# A nanobody against the DUF551 protein of Acinetobacter towneri

An acidic surface is a demanding place to bind. Its carboxylates are well solvated, and a partner that covers them must make up for the water it displaces while also fitting the nonpolar side chains between them. That is the problem posed by this site on a DUF551 domain-containing protein from Acinetobacter towneri. All structures and changes in binding described here come from computation, not experiment.

Target sequence: MTDIHKEIDSLKAKSGYSGKPQQWQYGFDLACRELDKSKTVQGWISVDDNLPETEPNTVGVVCVVVCSLGNVYRARYTHDVDVGVDTKYWSEFAVNYNGKEYEHYEINAKITHWMPLPEPPTKECG

Starting nanobody: QVQLQESGGGLVQPGGSLRLSCAASGTNISRHPAGWYRQAPGKERELVASIFSYDRINYAESVEGRFTISRDNVKNTLYLQMNSLKPEDTAMYYCRDIITKSWGQGTQVTVSS

A model of the two together, with the target as the first chain:
Amino acid sequence: MTDIHKEIDSLKAKSGYSGKPQQWQYGFDLACRELDKSKTVQGWISVDDNLPETEPNTVGVVCVVVCSLGNVYRARYTHDVDVGVDTKYWSEFAVNYNGKEYEHYEINAKITHWMPLPEPPTKECG
Amino acid sequence: QVQLQESGGGLVQPGGSLRLSCAASGTNISRHPAGWYRQAPGKERELVASIFSYDRINYAESVEGRFTISRDNVKNTLYLQMNSLKPEDTAMYYCRDIITKSWGQGTQVTVSS
């Protein structure tokens, strides 16, 4: 659920929107659309529009994903390349080290959207 | 240490059947992407069948409908059921753990009248 619609409703109440001339209301609505563009469901990318870049034959790139049931969690986008194999899929965030290589396993869920894992905050003061 | 041991090869007449097994140790072949490959004399090793999690199975076009890949989680073993065998299926067959990039030593399948 986006916070922007609740924020717009609050701004409408504070500004006296319903008592303003239509031209003022139009300008207010246009500004809210521009604000909505900058603050709406940003970061979620449909798997139908784009998929993360991932290095072949690694454990994959960590993303935040949402499945068709609405669950949100971390997962890896994995690219396996081998003799006769070239496939990409979502794998479990958890990996196991077997003493030689990291092991990764495909998840049993339909992933619908993803976003990159954000960088940790950078501390500027020491 | 990863070890893969194929078995079940042999000499069979055209139209016959064989079941190959690949016993694994030092890795969990039932949890990894895995495959069967074959190499005929003078040819490159080629993918015959692969199995990924959750029924993502692929077959080479030349074996589709005749071969079936499967695995047994309890025995940590990969299988290839080969039916309606043809002389062109003659090859050394290898199993491979696609995660560890490990090969078995191979088992010979010969289809000849």
């Amino acid at each position: 659920m986006t916070d922007i619609h609740k924020e717009i409703d609050s701004l409408k109440a504070k500004s006296g929107y319903s008592g303003k001339p239509q031209q003022w209301q139009y300008g207010f609505d246009l500004a809210c659309r521009e604000l909505d563009k900058s603050k709406t469901v940003q970061g979620w990318i449909s798997v139908d529009d784009n998929l993360p870049e991932t290095e072949p034959n690694t454990v994959g790139v960590v993303c935040v994903v949402v499945c068709s049931l609405g669950n949100v969690y971390r997962a890896r986008y994995t690219h396996d390349v081998d003799v006769g194999v070239d496939t990409k899929y979502w794998s479990e965030f958890a990996v196991n080290y077997n003493g030689k290589e990291y092991e990764h396993y495909e998840i049993n869920a339909k992933i619908t959207h993803w976003m990159p894992l954000p960088e940790p905050p950078t501390k500027e003061c020491g | 240490q990863v070890q893969l041991q194929e078995s079940g090869g042999g000499l069979v007449q055209p139209g016959g059947s064989l079941r190959l097994s690949c016993a694994a140790s030092g890795t969990n072949i039932s949890r990894h992407p895995a495959g069967w490959y074959r190499q005929a004399p003078g040819k490159e090793r080629e993918l015959v069948a692969s199995i990924f999690s959750y029924d993502r199975i692929n077959y080479a076009e030349s074996v589709e409908g005749r071969f079936t890949i499967s695995r047994d989680n309890v025995k940590n073993t990969l299988y290839l059921q080969m039916n309606s065998l043809k002389p062109e299926d003659t090859a050394m067959y290898y199993c491979r753990d696609i995660i560890t990039k490990s090969w078995g030593q191979g088992t010979q399948v010969t289809v000849s009248s």

Residues are numbered sequentially along each chain, not by an antibody scheme. The nanobody's CDR1 loop lies against target Glu103 and Tyr105. CDR2 reaches from target Val85, Thr87 and Tyr89 to the loop holding Glu106, and CDR3 meets target Asp82 and His104.

Every mutation is in the binder. Each trial is compared with the working design, the best so far, which stays unchanged unless a mutation is carried forward.

## Contacts across the three loops

Trial 1 combines Arg31Asn/Ile98Asp. Arg31 in CDR1 rests on target Tyr105, and Ile98 in CDR3 on target Asp82. The binder bearing both is predicted to stick far worse than the starting design, and no reliable bound structure emerges. Placing a carboxylate beside target Asp82 could cause repulsion, but the two mutations cannot be judged separately.

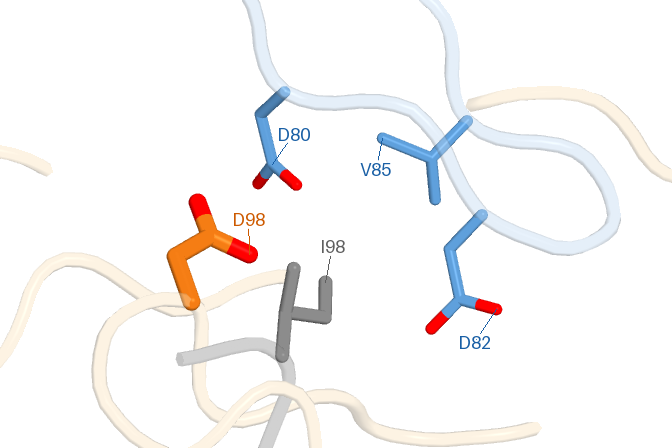
Ile98Asp near target Asp80, Asp82 and Val85, with the old side chain gray, the new one orange and target residues blue. Dashes in these pictures mark polar contacts in a single prediction; some don't hold up in repeat predictions, and the text doesn't count them.

Trial 2 makes Tyr54Glu in CDR2, where the tyrosine lies against target Glu106, Ile107 and Asn108. The mutation produces tighter predicted binding and is carried forward. Glu54 itself has no lasting contact with the target. Instead, binder Arg31 gains a salt bridge to target Glu103, Phe52 reaches target Asp80, and Ser53 hydrogen-bonds to target Glu106, while Arg56 loses its hydrogen bond to target Thr87. The benefit may therefore come from the neighbors resettling.

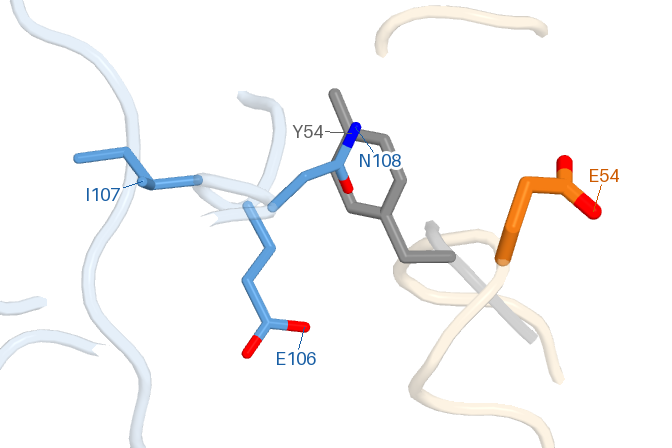
Tyr54Glu beside target Glu106, Ile107 and Asn108.

Trial 3 tests Arg31Trp/Ile99Pro. Arg31 now touches target Glu103 and Tyr105, and Ile99 in CDR3 touches target His104. If both mutations were made, binding would probably be severely compromised. The model finds no convincing placement for the binder. Tryptophan removes a salt bridge and proline restricts the backbone, so either could be responsible.

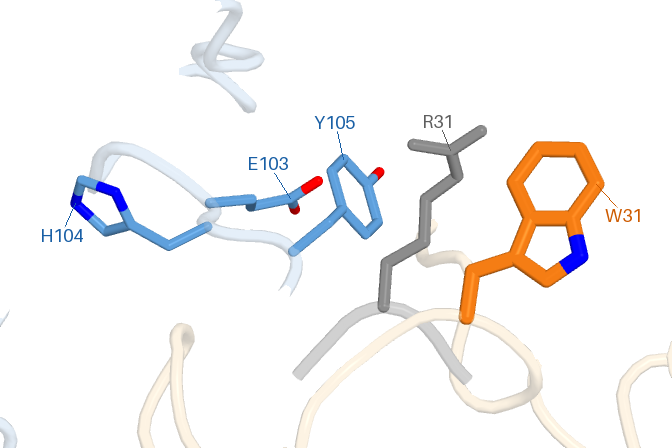
Arg31Trp near target Glu103, His104 and Tyr105.

## CDR2 and the surface around target Glu106

Trial 4 makes Ser53Arg, replacing a serine that hydrogen-bonds to target Glu106. The mutation is likely neutral for binding and is not kept. Arg53 lies along target Glu106 and hydrogen-bonds to target Asn108, but forms no salt bridge. Binder Arg56 regains target Thr87 while Phe52 loses target Asp80, so gains and losses may cancel.

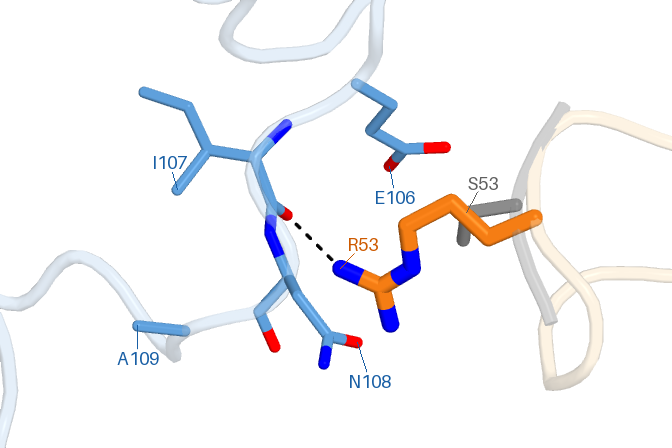
Ser53Arg with target Glu106, Ile107, Asn108 and Ala109.

Trial 5 makes Phe52Arg. The phenylalanine packs against target Asp80, Val85, Thr87 and Tyr89. The binder bearing Phe52Arg is predicted to stick better and becomes the working design. Arg52 keeps contact with target Tyr89 and forms a salt bridge to target Glu106, which plausibly outweighs the lost ring packing. Binder His32 also settles onto target Glu103 and Tyr105, although Arg31 loses its bridge to target Glu103 and Ser53 its bond to target Glu106.

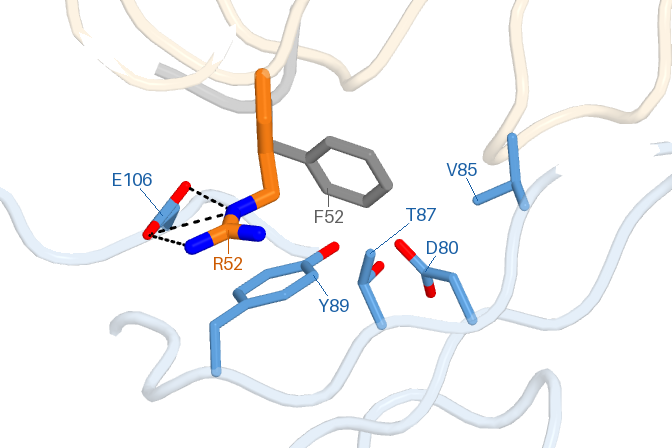
Phe52Arg among target Asp80, Val85, Thr87, Tyr89 and Glu106.

## CDR1 at target Tyr105

Trial 6 makes Arg31Phe. In the working design, Arg31 rests on target Tyr105 and forms a salt bridge with target Glu92. The mutation produces looser predicted binding. Phe31 still meets the tyrosine but cannot pair with the acid, and binder Ile98 loses contact with target Val85. Packing alone seems insufficient at this position.

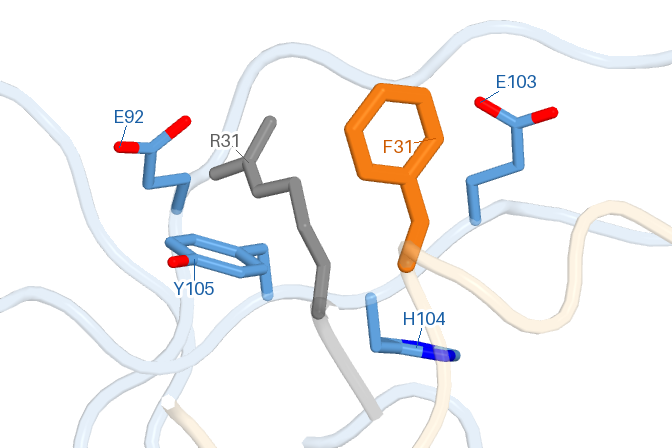
Arg31Phe near target Glu92, Glu103, His104 and Tyr105.

Trial 7 replaces the same arginine through Arg31Ile. With this mutation, binding would probably be greatly weakened. Ile31 also touches target Tyr105 and lacks the salt bridge. Its branched shape may fit the ring less well than phenylalanine does, though the contacts do not explain the larger penalty.

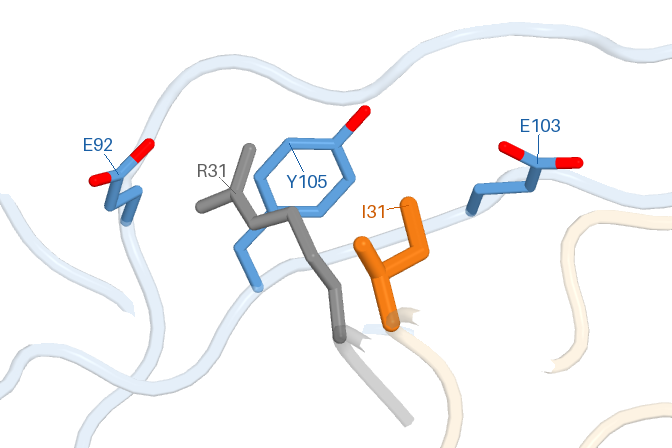
Arg31Ile near target Glu92, Glu103 and Tyr105.

## The tip of CDR2

Trial 8 combines Ser53Arg/Glu54Tyr, at positions that currently have no stable hold on the target. The pair is likely beneficial for binding, and both are carried forward. Arg53 forms a salt bridge with target Glu92 and a hydrogen bond to the backbone of target Glu106, while the restored Tyr54 packs against target Ile107 and Asn108. Binder Arg31 gives up its own bridge to target Glu92.

Neither mutation can take the credit alone. Still, Arg53 was neutral earlier and Tyr54 was worth replacing, which suggests that their value depends on their neighbors, now including Arg52.

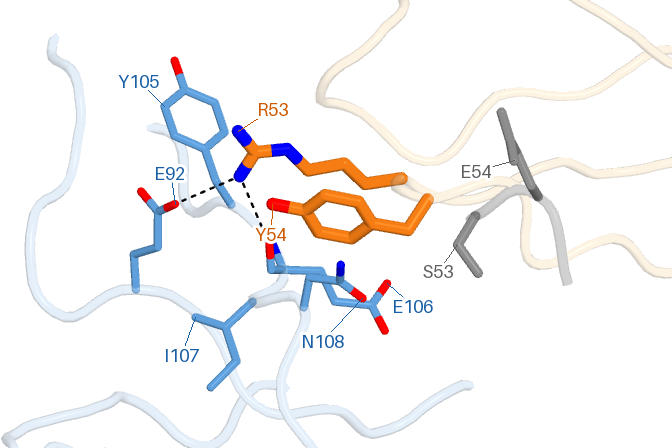
Ser53Arg/Glu54Tyr with target Glu92, Tyr105, Glu106, Ile107 and Asn108.

Trial 9 makes Tyr54Arg, removing the ring from target Ile107 and Asn108. The binder bearing it is expected to stick far worse, and it cannot be placed on the target with confidence. Since glutamate served here earlier, losing the ring may not be the whole reason. Another positive charge among binder Arg52, Arg53 and Arg56 may be too much for the loop.

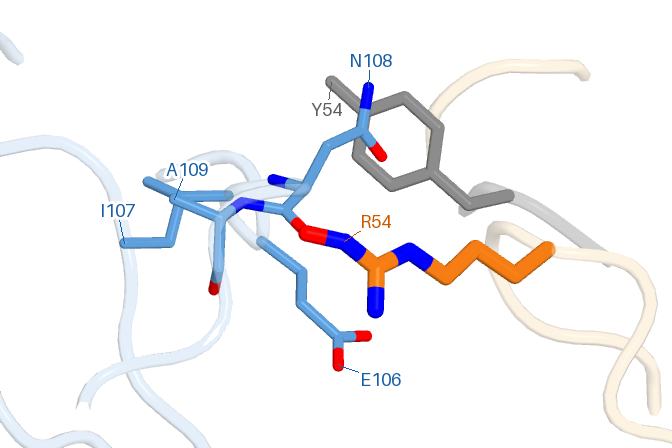
Tyr54Arg beside target Glu106, Ile107, Asn108 and Ala109.

## CDR3 and its acidic neighbors

Trial 10 makes Thr100Glu in CDR3, where the threonine only grazes target Asn98, Glu101 and Glu103. The mutation produces weaker predicted binding. Glu100 hydrogen-bonds to target Asn98 but sits close to both glutamates, which probably repel it. Binder His32 and Ile99 lose their packing against target Glu103, and Ile99 also leaves target His104.

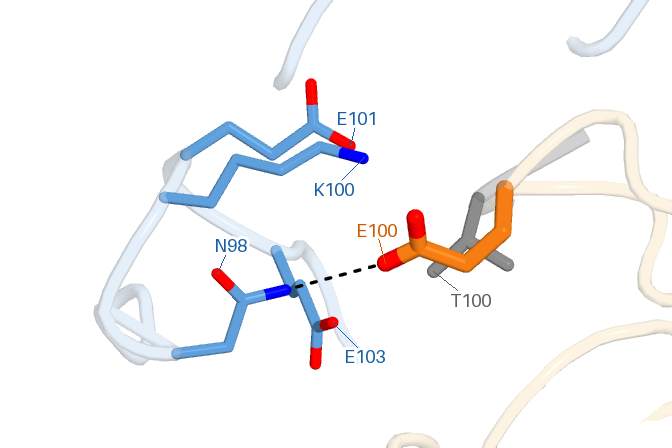
Thr100Glu near target Asn98, Lys100, Glu101 and Glu103.

Trial 11 makes Arg96Lys at a CDR3 position that forms a salt bridge with target Asp82. Binding would probably be unaffected, and the mutation is not kept. Lys96 preserves the bridge, and binder Thr27 gains a hydrogen bond to target Glu103. Either positive side chain appears to satisfy the aspartate.

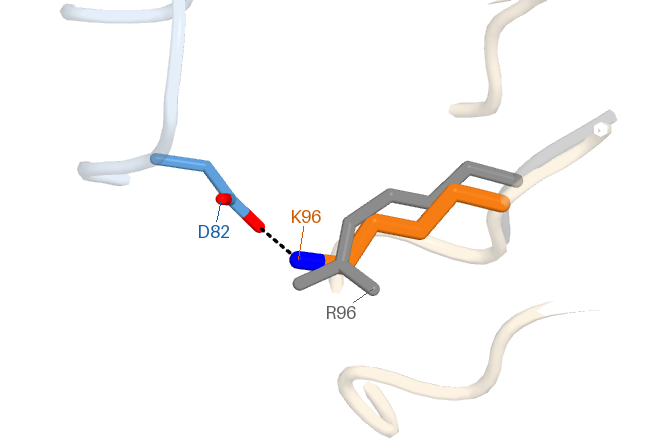
Arg96Lys facing target Asp82.

Trial 12 makes Thr100Asn, again replacing the threonine's light contact with target Asn98, Glu101 and Glu103. It is likely neutral for binding, so threonine stays. Asn100 hydrogen-bonds to target Asn98 and Glu103, and binder Thr27 again reaches target Glu103. Such bonds may do little more than replace those made with water.

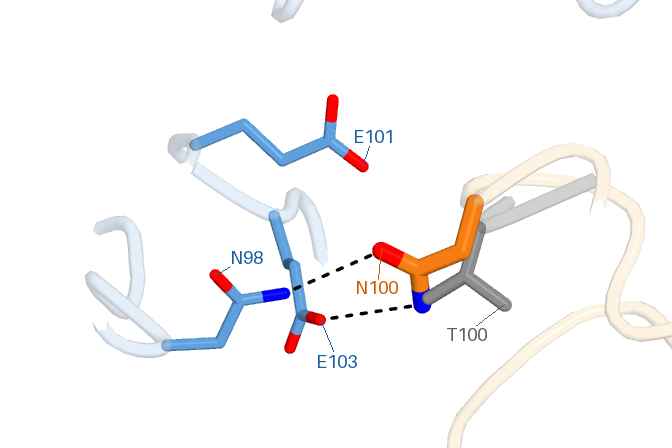
Thr100Asn near target Asn98, Glu101 and Glu103.

Trial 13 makes Ile99Gln, where the isoleucine lies against target Glu103 and His104. This binder is predicted to stick about as well as the working design, which is retained. Gln99 keeps that packing and adds a hydrogen bond to the backbone of target His104. Fit seems to matter more here than being hydrophobic.

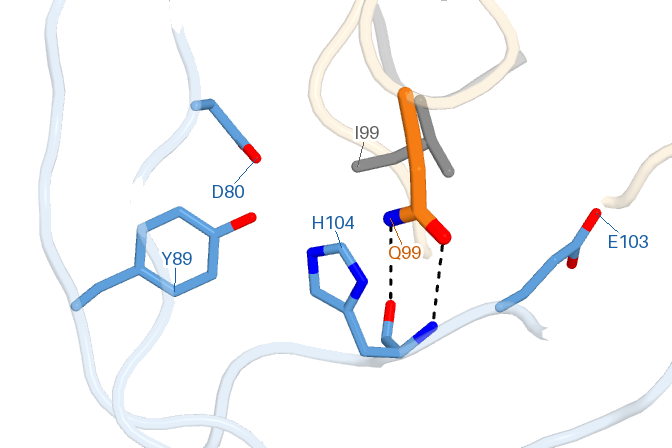
Ile99Gln among target Asp80, Tyr89, Glu103 and His104.

## Where CDR2 and CDR3 meet the target

Trial 14 combines Arg56Ile/Arg96Gln. Arg56 in CDR2 forms a salt bridge with target Glu106 and a hydrogen bond to the backbone of target Ile107, while Arg96 pairs with target Asp82. Together the mutations produce much looser predicted binding, with no dependable model of the complex. Removing positive charge from both regions is the likely cause, but each mutation's share is unknown.

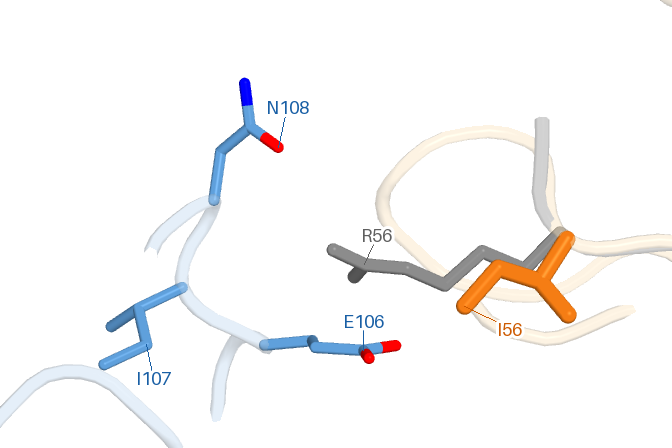
Arg56Ile, with the variant laid onto the earlier design's pose, near target Glu106, Ile107 and Asn108.

Trial 15 makes Thr100Lys, at the threonine that skirts target Asn98, Glu101 and Glu103. If this mutation were made, binding would probably be compromised. Lys100 does form salt bridges with both glutamates, but binder His32 and Ile99 lose the same packing as they did with Glu100. Since opposite charges have the same effect, a long charged side chain here may simply displace more useful contacts.

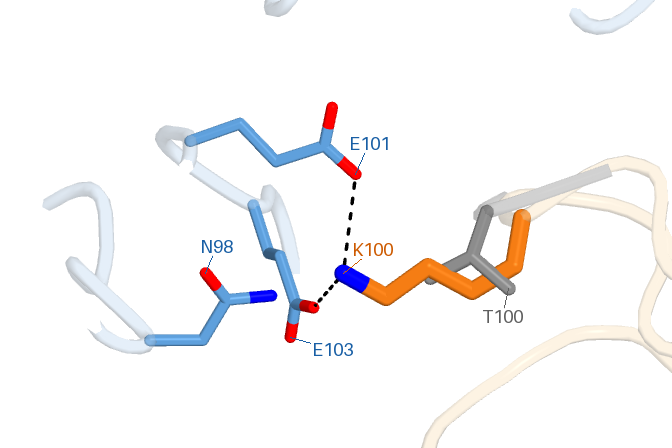
Thr100Lys near target Asn98, Glu101 and Glu103.

Trial 16 makes Arg52Tyr, replacing an arginine paired with target Glu106. The mutation is likely very detrimental to binding. Tyr52 hydrogen-bonds to target Asp80 and packs against target Val85, Thr87 and Tyr89, much as the original phenylalanine did, while binder Ile98 loses target Val85. Both aromatic residues fare worse than arginine, suggesting that the salt bridge is worth more than their broader contact.

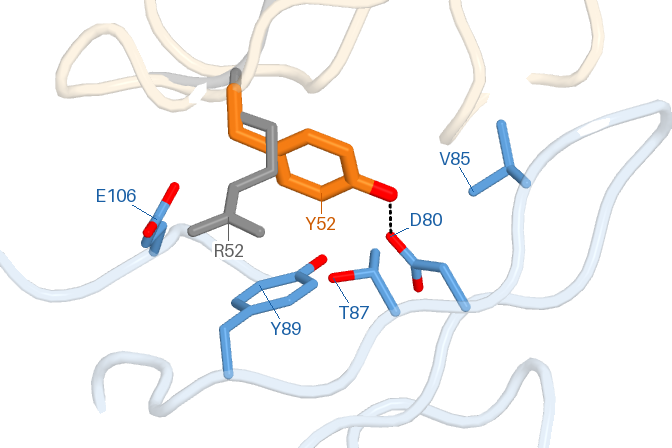
Arg52Tyr among target Asp80, Val85, Thr87, Tyr89 and Glu106.

Trial 17 makes Arg56Phe, removing the side chain that holds target Glu106 and the backbone of target Ile107. The binder bearing it is predicted to stick worse. Phe56 finds no steady partner. Binder Arg53 switches its salt bridge from target Glu92 to Glu106, Arg31 takes over target Glu92, and Tyr54 loses target Ile107. This reshuffling apparently cannot replace what Arg56 supplies.

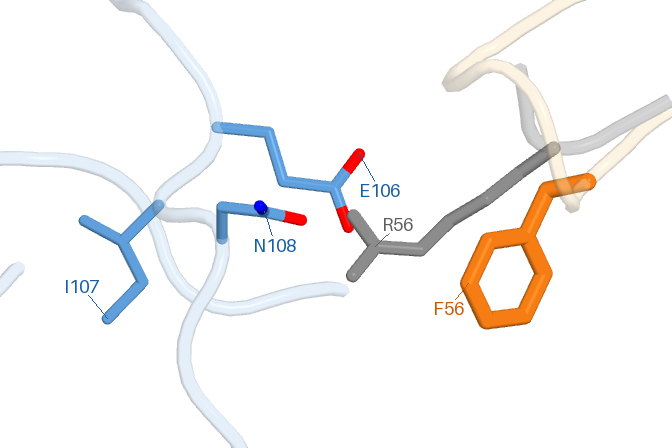
Arg56Phe beside target Glu106, Ile107 and Asn108.

Trial 18 makes Ile99Arg, at the isoleucine resting on target Glu103 and His104. The mutation produces looser predicted binding. Arg99 hydrogen-bonds to target Tyr89 and the backbone of target His104, but leaves target Glu103 and gains no salt bridge. Binder His32, Ile98 and Lys101 lose contacts with target Tyr105, Val85 and Asn57, respectively. Unlike glutamine, arginine seems too large to fit without disturbing its neighbors.

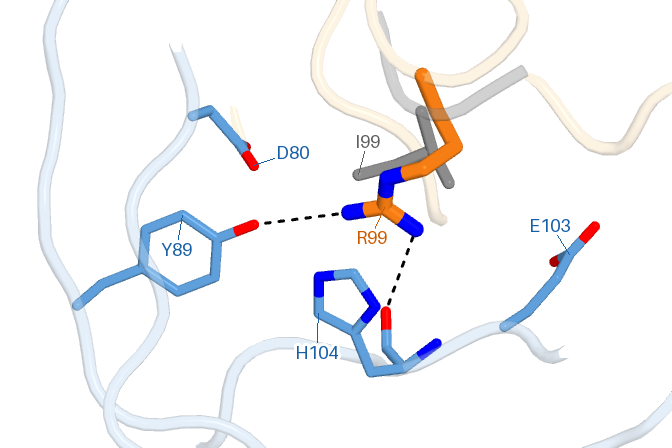
Ile99Arg among target Asp80, Tyr89, Glu103 and His104.

Trial 19 makes Arg96Phe, replacing the arginine paired with target Asp82. Binding would probably be severely impaired, and no credible bound arrangement is found. A phenyl ring cannot compensate a carboxylate. Given that lysine is tolerated, the positive charge is probably what this position needs.

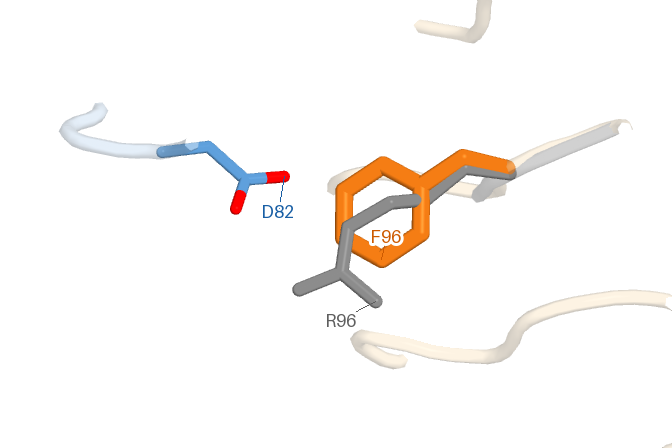
Arg96Phe, with the variant laid onto the earlier design's pose, near target Asp82.

## What the target wants from a binder

The best design overall is the one from trial 8. It differs from the start by Phe52Arg/Ser53Arg, with position 54 back at tyrosine. It is predicted to bind far better than the starting nanobody, although confidence in its modelled interface is only moderate.

Final nanobody: QVQLQESGGGLVQPGGSLRLSCAASGTNISRHPAGWYRQAPGKERELVASIRRYDRINYAESVEGRFTISRDNVKNTLYLQMNSLKPEDTAMYYCRDIITKSWGQGTQVTVSS

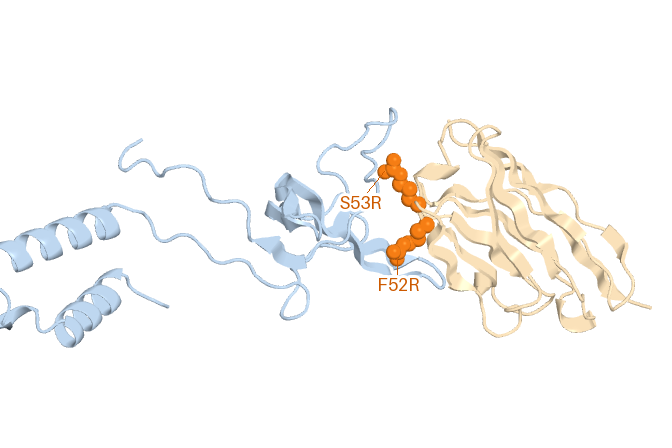
The final complex, with the target pale blue, the binder pale orange and the side chains that differ from the start as orange spheres.

The predictions favor positive charges placed where they can reach particular acids. In CDR2, that means Arg52 and Arg56 at target Glu106, with Arg53 reaching target Glu92 and Tyr54 covering target Ile107 and Asn108. In CDR3, it means arginine or lysine at position 96 for target Asp82. In CDR1, arginine is preferred to the hydrophobic residues tried at position 31, beside target Tyr105.

Around these charges, the predictions favor preserving the fit: isoleucine or glutamine at binder position 99, and a small, uncharged polar residue at 100. Binder His32 at target Glu103 and Tyr105, Ile98 and Lys101 at target Asp82, and framework Tyr37 and Leu47 at target Val83 and Gly84 complete the interface, though none was mutated on its own.

The predictions argue against aromatic rings at binder positions 52, 56 and 96, and against adding charge indiscriminately. Arginine at 54 or 99, and lysine or glutamate at 100, all weaken modelled binding. Even on this acidic surface, a new positive charge seems to help only when it finds a partner and leaves the surrounding packing largely intact.